The surface this nanobody covers is a mostly helical face of a universal stress protein from Desulfovibrio vulgaris. Leucines, isoleucines, valines and methionines make much of it hydrophobic, with acidic and basic side chains among them. All structures and outcomes described here come from computational prediction and have not been tested in the laboratory.

The target sequence is: MKLLVPYDGSPQSDKALDTAVHLAQGMGGAIVVVNVVPDLCLMSEEIPAGDCDAVSRALDMNGSVALHRAGEKLKGSGVEVETVMKSGRIVDSILDVAQERSIDCIVIGAHGRHKALRMLLGSVSSKVAELSSCNVLIVK

The starting nanobody is: DVQLQESGGGLVQAGGSLRLSCAASGSSDEILVVGWWRQAPGKEREFVARILIGGFTSLADSVKGRFTISIDSAENTLALQMNRLKPEDTAVYYCFASGDVKYWGQGTQVTVSS

Structure prediction before any mutation:
Amino acid sequence: MKLLVPYDGSPQSDKALDTAVHLAQGMGGAIVVVNVVPDLCLMSEEIPAGDCDAVSRALDMNGSVALHRAGEKLKGSGVEVETVMKSGRIVDSILDVAQERSIDCIVIGAHGRHKALRMLLGSVSSKVAELSSCNVLIVK
Amino acid sequence: DVQLQESGGGLVQAGGSLRLSCAASGSSDEILVVGWWRQAPGKEREFVARILIGGFTSLADSVKGRFTISIDSAENTLALQMNRLKPEDTAVYYCFASGDVKYWGQGTQVTVSS
């Protein structure tokens, strides 16, 4: 059994990671942890190139820190862990990793680090649950 | 699909203030940018302010120091606080949300009298 955890270091993604660890320990499963850095520079009409580069670098650094923290948190859990960093469209990248790694279940928090935007316009978790071909567990 | 609804427009005297709000409903694939554009009569739609994913903000030079963009988490709305309004701020103000797809509100009229 392979679980996929989209992770950005937020409290909700921590809850999702904790849930996935618990499930994997009970089943003898493995976990893939993914961070997706959105491709902001493709939105040139809305975002000047200089701004998108600076923001993209900040998001990349935040993602790297988050994945390192996830790896440290899972040390000693007895669960096999892989960390993956992707650049691109957030929902598509999560679904691509799920297919590429033959994921059995996506374990995802209800909302993440960018809570204000998602509260305004919905959440990545809802779209993943809608479009995923595998089971999705939304952790609240 | 996302639906955006602006409110808070109206008539105000020069030097006055208005607060615009934008409520969002529906579902989206991915939203990376939210913000405000405006269109004055006979002119092209122009950028006013935006918030990027990660919380980074930008404002047009013409409104810096006078306008503030924010997300009101209590009301779950995108807000534009407009202070020291000038007649040249007269326009229809559009809320927008953008990512894979662009979404626009219907617009709210702001009229600044001299």

Residues are numbered sequentially along each chain, without an antibody numbering scheme. Each design mutates the reference, meaning the best nanobody so far, and is compared with it.

The first design changes aspartate 29 to serine in CDR1, where the aspartate forms a salt bridge with the target's Lys127. Predicted affinity holds steady, and the starting nanobody remains the reference. Serine still touches the lysine without pairing charges, which suggests that the salt bridge contributes little.

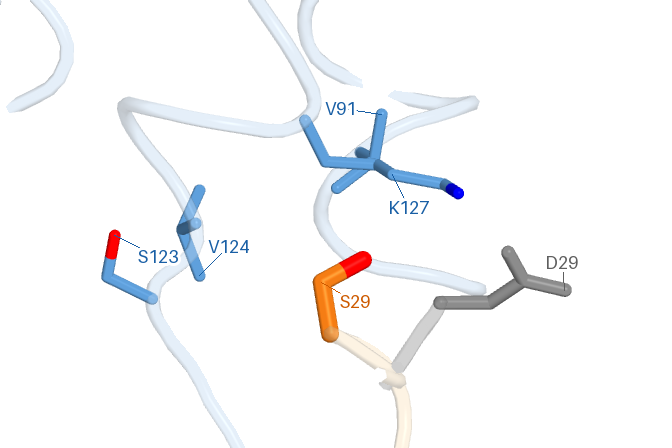
Aspartate 29 to serine near the target's Val91, Ser123, Val124 and Lys127, with the old side chain gray, the new one orange and the target blue. Here and below, any dashes link polar atoms that lie close in one sampled model; some don't hold up in repeat predictions, and the text doesn't count them.

In CDR2, isoleucine 53 to valine shortens a side chain that lies against the target's Pro38, Leu40, His114 and Leu117. There is no real change in predicted affinity, so the mutation is set aside. Valine only grazes the target, but the binder's Phe56 gains contact with target residues Ala58 and Leu59, perhaps compensating.

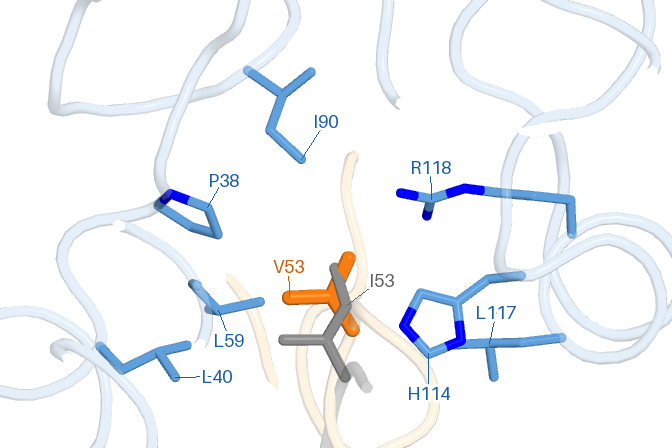
Isoleucine 53 to valine, with the target's Pro38, Leu40, His114 and Leu117.

Aspartate 29 to glycine removes the side chain that pairs with the target's Lys127. Predicted affinity again stays level, and the reference stands. Glycine makes no lasting contact, further evidence that this charge pair is dispensable, possibly because water competes for both partners.

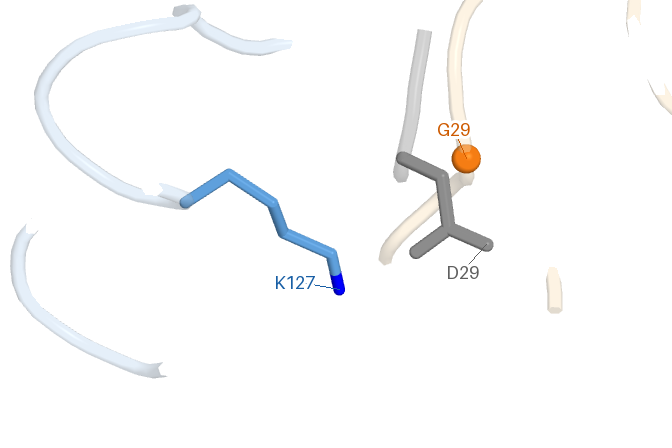
Aspartate 29 to glycine beside the target's Lys127.

Next door, serine 28 to alanine takes away the hydroxyl of a residue that hydrogen bonds to the backbone of the target's Leu121. The design matches the reference in predicted affinity and is not kept. Alanine merely brushes Leu121, so the hydrogen bond seems to matter little.

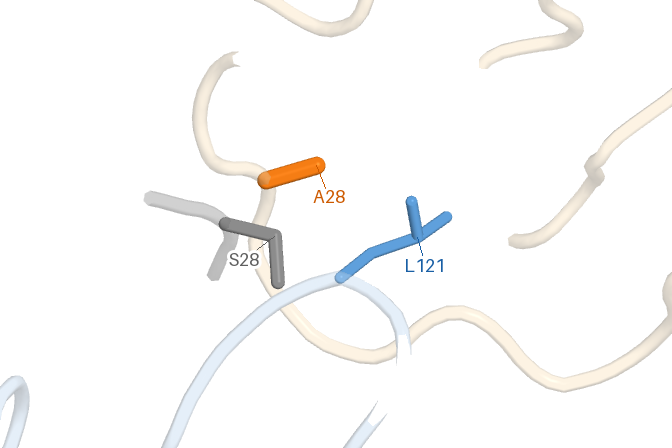
Serine 28 to alanine beside the target's Leu121.

Isoleucine 31 to arginine alters a CDR1 residue that rests on the target's Leu121. Predicted affinity falls, and the mutation is dropped. The complex has no reliable modelled arrangement, so new contacts cannot be read, but a long charged side chain plausibly suits this hydrophobic spot poorly.

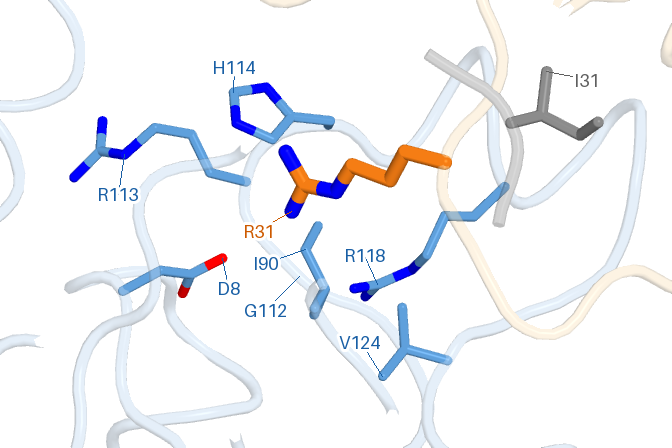
Isoleucine 31 to arginine, laid onto the earlier design's pose, with the target's Ile90, His114, Arg118 and Val124.

Isoleucine 31 to glutamate puts the opposite charge in place of the same contact with the target's Leu121. This too lowers predicted affinity and is discarded. Once more the binder cannot be placed with confidence. Since both charges fare badly, the position probably needs a nonpolar side chain.

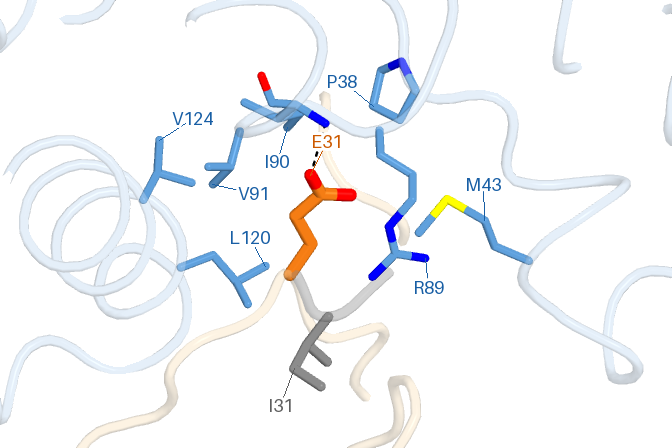
Isoleucine 31 to glutamate, with the target's Ile90, Val91, Leu120 and Val124.

The next design combines leucine 52 to phenylalanine in CDR2 with phenylalanine 96 to histidine in CDR3. The old leucine touches the target's Ile47, and the old phenylalanine lies against its Glu46. Predicted affinity rises, and this design becomes the reference.

Phe52 spreads across the target's Leu40, Ile47 and Val55, while His96 hydrogen bonds to its Glu46. The binder's Phe56 also reaches the target's Ala58 and Leu59, though some hydrophobic contacts elsewhere are lost. A larger ring on a nonpolar patch and a polar partner for a carboxylate both make chemical sense, but neither mutation can be credited alone.

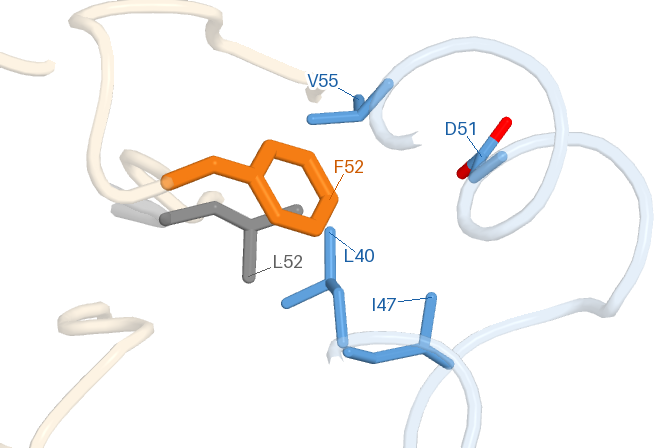
Leucine 52 to phenylalanine, with the target's Leu40, Ile47, Asp51 and Val55.

Phenylalanine 52 to lysine replaces the ring now covering the target's Leu40, Ile47 and Val55. Predicted affinity falls sharply, so phenylalanine stays. No dependable pose emerges. Leucine and phenylalanine are both accommodated here, so the likely problem is a charge forced onto a hydrophobic patch.

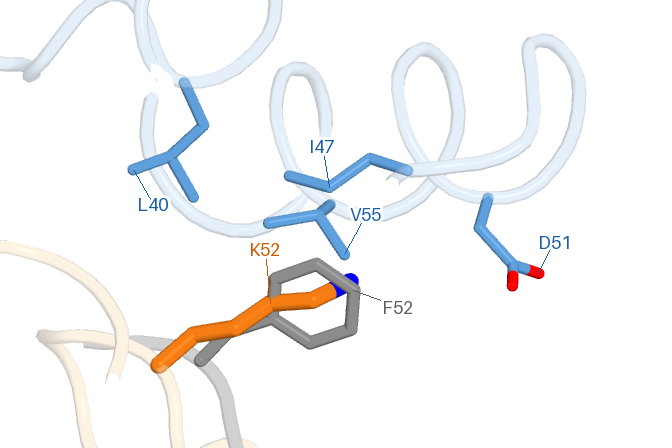
Phenylalanine 52 to lysine, with the target's Leu40, Ile47, Asp51 and Val55.

Valine 34 to isoleucine enlarges a CDR1 residue in contact with the target's Leu117. Predicted affinity is essentially unchanged, and the reference keeps valine. Isoleucine meets the target's Leu120 instead, apparently trading one hydrophobic contact for a similar one.

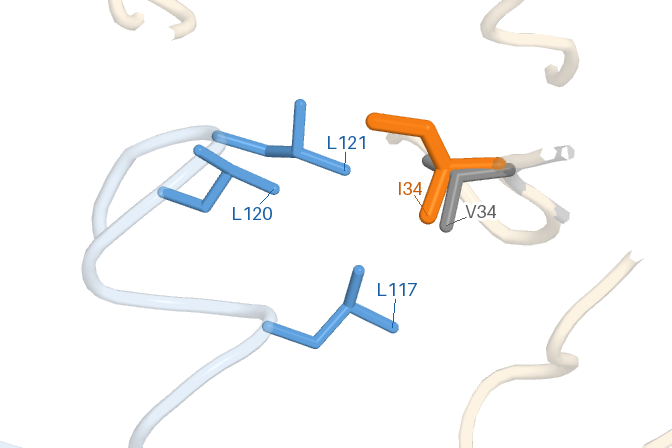
Valine 34 to isoleucine, with the target's Leu117, Leu120 and Leu121.

In CDR2, phenylalanine 56 to asparagine changes a residue lying along the target's Val55, Ala58 and Leu59. The result is a fall in predicted affinity, and the mutation is left behind. Asparagine retains only Val55, and some contacts elsewhere disappear. A small polar side chain probably cannot cover this nonpolar stretch of helix.

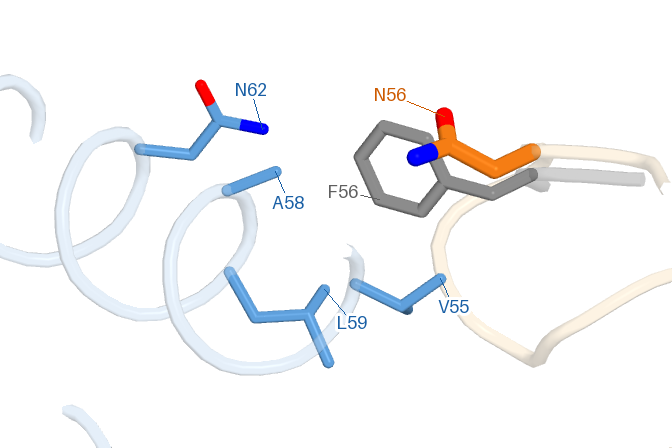
Phenylalanine 56 to asparagine, with the target's Val55, Ala58, Leu59 and Asn62.

Serine 58 to arginine lengthens a CDR2 residue that scarcely reaches the target's Asp51. Predicted affinity rises, making this the new reference. Arginine lies against Asp51 and forms a salt bridge with it. That pairing appears to outweigh losses elsewhere, including the hydrogen bond from the binder's Arg50 to the backbone of the target's Glu46.

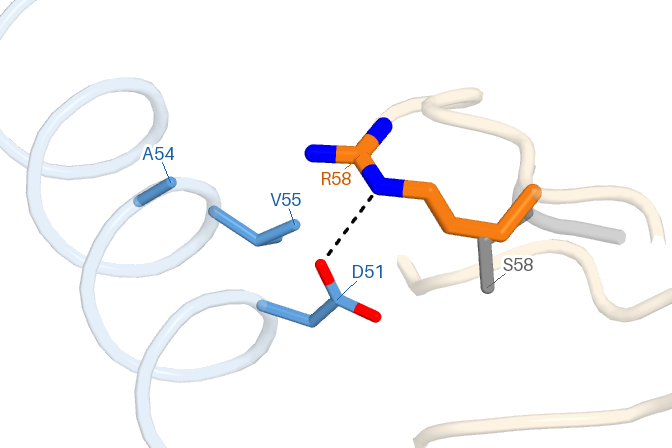
Serine 58 to arginine, with the target's Asp51, Ala54 and Val55.

Phenylalanine 56 to leucine offers another hydrophobic side chain in place of the ring on the target's Val55, Ala58 and Leu59. Predicted affinity falls, and phenylalanine is retained. Like asparagine, leucine touches only Val55, and the binder's His96 loses its hydrogen bond to the target's Glu46. Together the two variants suggest that being hydrophobic is not enough here, and that the ring's size and reach matter.

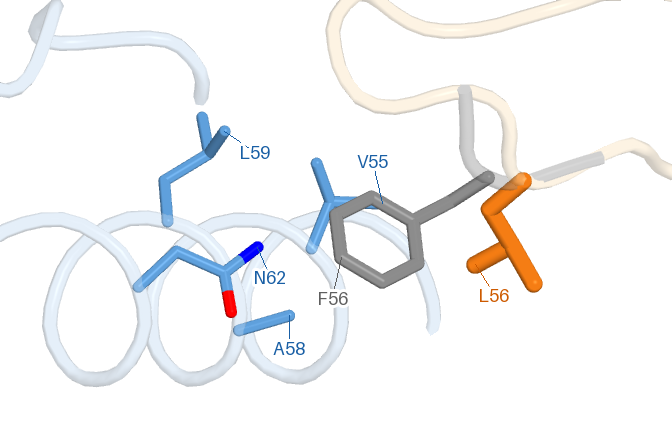
Phenylalanine 56 to leucine, with the target's Val55, Ala58, Leu59 and Asn62.

Serine 28 to aspartate adds a charge where the reference now makes only glancing contact with the target's Ser123 and Lys127. Predicted affinity barely moves, and the mutation is not adopted. The aspartate hydrogen bonds to Lys127 through its backbone, with no salt bridge. As with alanine, the side chain here seems to count for little.

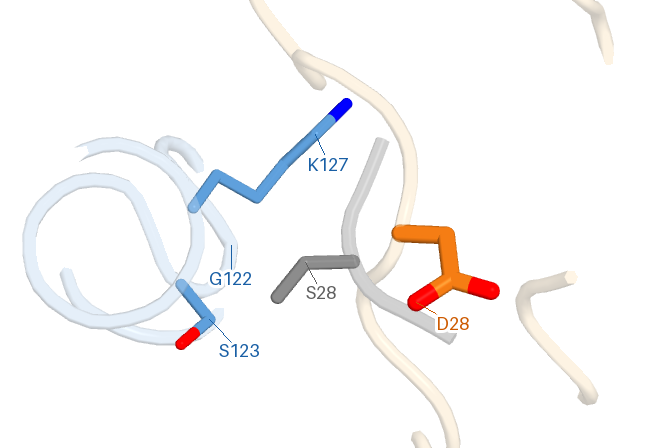
Serine 28 to aspartate, with the target's Gly122, Ser123 and Lys127.

In CDR3, serine 98 to arginine replaces a residue that only skims the target's Met43, Ser44 and Glu46 in the current reference. Predicted affinity rises, and the design takes over as the reference. Arginine lies against Met43 and Glu46 and forms salt bridges with the target's Glu45 and Glu46, while the binder's Arg50 regains its hydrogen bond. The fit is probably good because arginine offers both a hydrocarbon stem for the methionine and a positive tip for the glutamates.

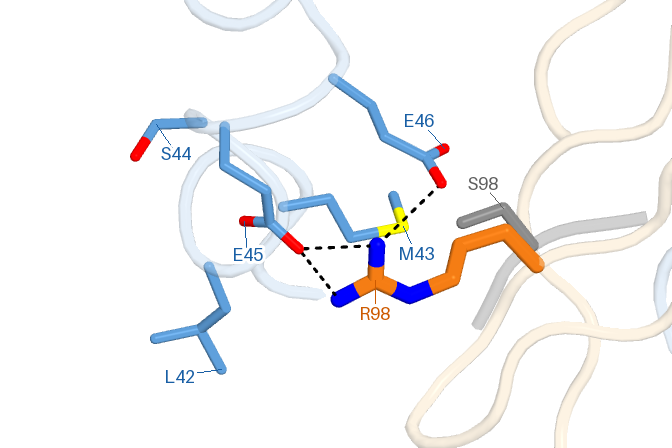
Serine 98 to arginine, with the target's Met43, Ser44, Glu45 and Glu46.

Glutamate 30 to tryptophan changes a CDR1 residue that lies against the target's Arg89 and Ile90 and hydrogen bonds to the backbone of its Ile90 and Val91. Predicted affinity falls, so glutamate stays. Tryptophan touches Val91 but makes none of those hydrogen bonds. Backbone amide groups favor an acceptor such as a carboxylate, and extra bulk is likely a poor substitute.

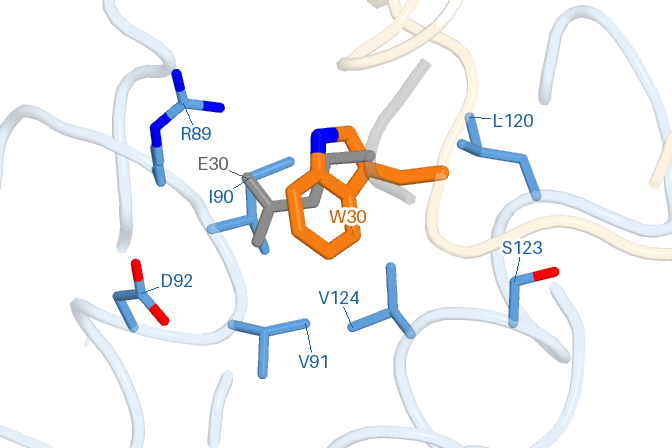
Glutamate 30 to tryptophan, with the target's Arg89, Ile90, Val91 and Asp92.

Leucine 32 to phenylalanine enlarges a CDR1 side chain nestled against the target's Pro38, Leu40 and Met43. Down goes predicted affinity, and the reference is unchanged. The ring touches the same residues, although the binder's Val33 loses contact with Met43. The contacts do not fully explain the result, but the site may be too snug for a ring.

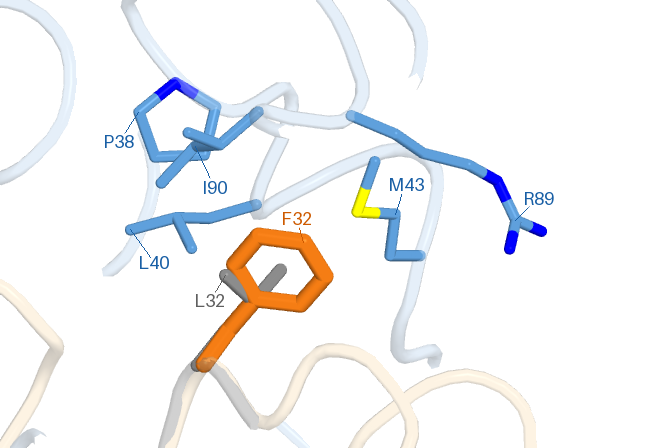
Leucine 32 to phenylalanine, with the target's Pro38, Leu40 and Met43.

Glycine 54 to tryptophan adds a large side chain in CDR2, where the glycine hardly meets the target's Leu59. Predicted affinity falls steeply, and the mutation is rejected. Tryptophan contacts the target's Pro38, Leu40, Leu59 and His114, and its backbone hydrogen bonds to His114, so lost contacts are not the explanation. The loop may need glycine's backbone freedom, or the ring may crowd the interface.

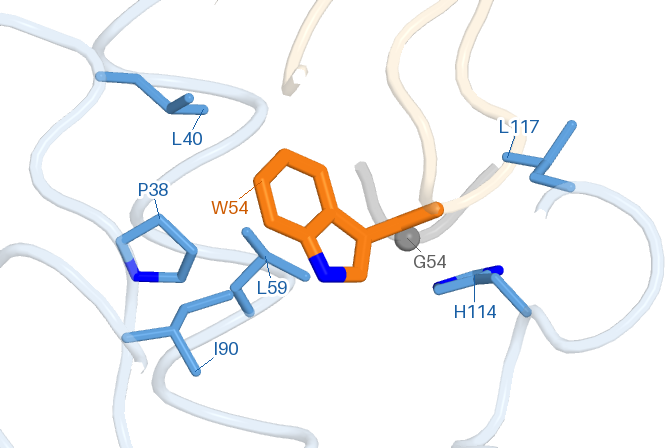
Glycine 54 to tryptophan, with the target's Pro38, Leu40, Leu59 and His114.

The best design overall carries leucine 52 to phenylalanine, serine 58 to arginine, phenylalanine 96 to histidine and serine 98 to arginine. Its predicted affinity is far above that of the starting nanobody, although the modelled interface is only moderately confident.

Its sequence is: DVQLQESGGGLVQAGGSLRLSCAASGSSDEILVVGWWRQAPGKEREFVARIFIGGFTRLADSVKGRFTISIDSAENTLALQMNRLKPEDTAVYYCHARGDVKYWGQGTQVTVSS

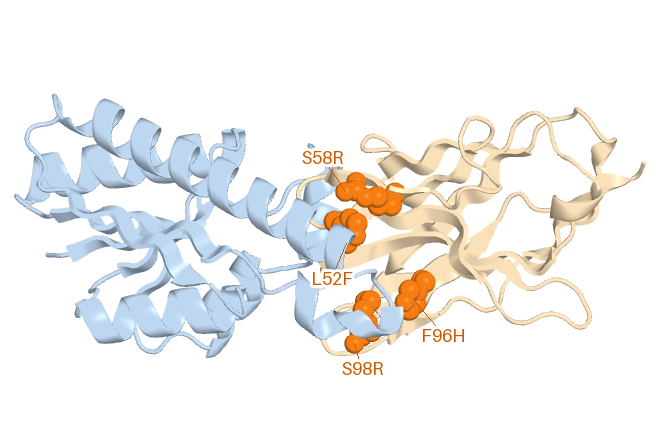
The whole final complex, with the target pale blue, the binder pale orange and the side chains that differ from the start as orange spheres.

For this target, the predictions favor a well-fitted hydrophobic center with long positive side chains reaching the acidic residues beside it. The binder's Phe52 covers the target's Ile47 and Val55, and its Phe56 spans target residues Val55, Ala58 and Leu59. Binder position 32 prefers leucine to phenylalanine against the target's Pro38, Leu40 and Met43, and position 31 does best with its nonpolar isoleucine, which ends up against the target's Leu120.

Among polar contacts, the predictions favor arginine at binder position 58 for the target's Asp51 and at position 98 for its Glu45 and Glu46. The binder's His96 also engages Glu46, though its separate contribution is unknown, and its Glu30 supplies an acceptor for the target's backbone at Ile90 and Val91. Binder positions 28, 29, 34 and 53 tolerate the mutations tried without gaining from them. The changes to avoid, by these predictions, are charge at binder positions 31 and 52, a smaller side chain at 56, and bulky rings at 30, 32 and especially 54.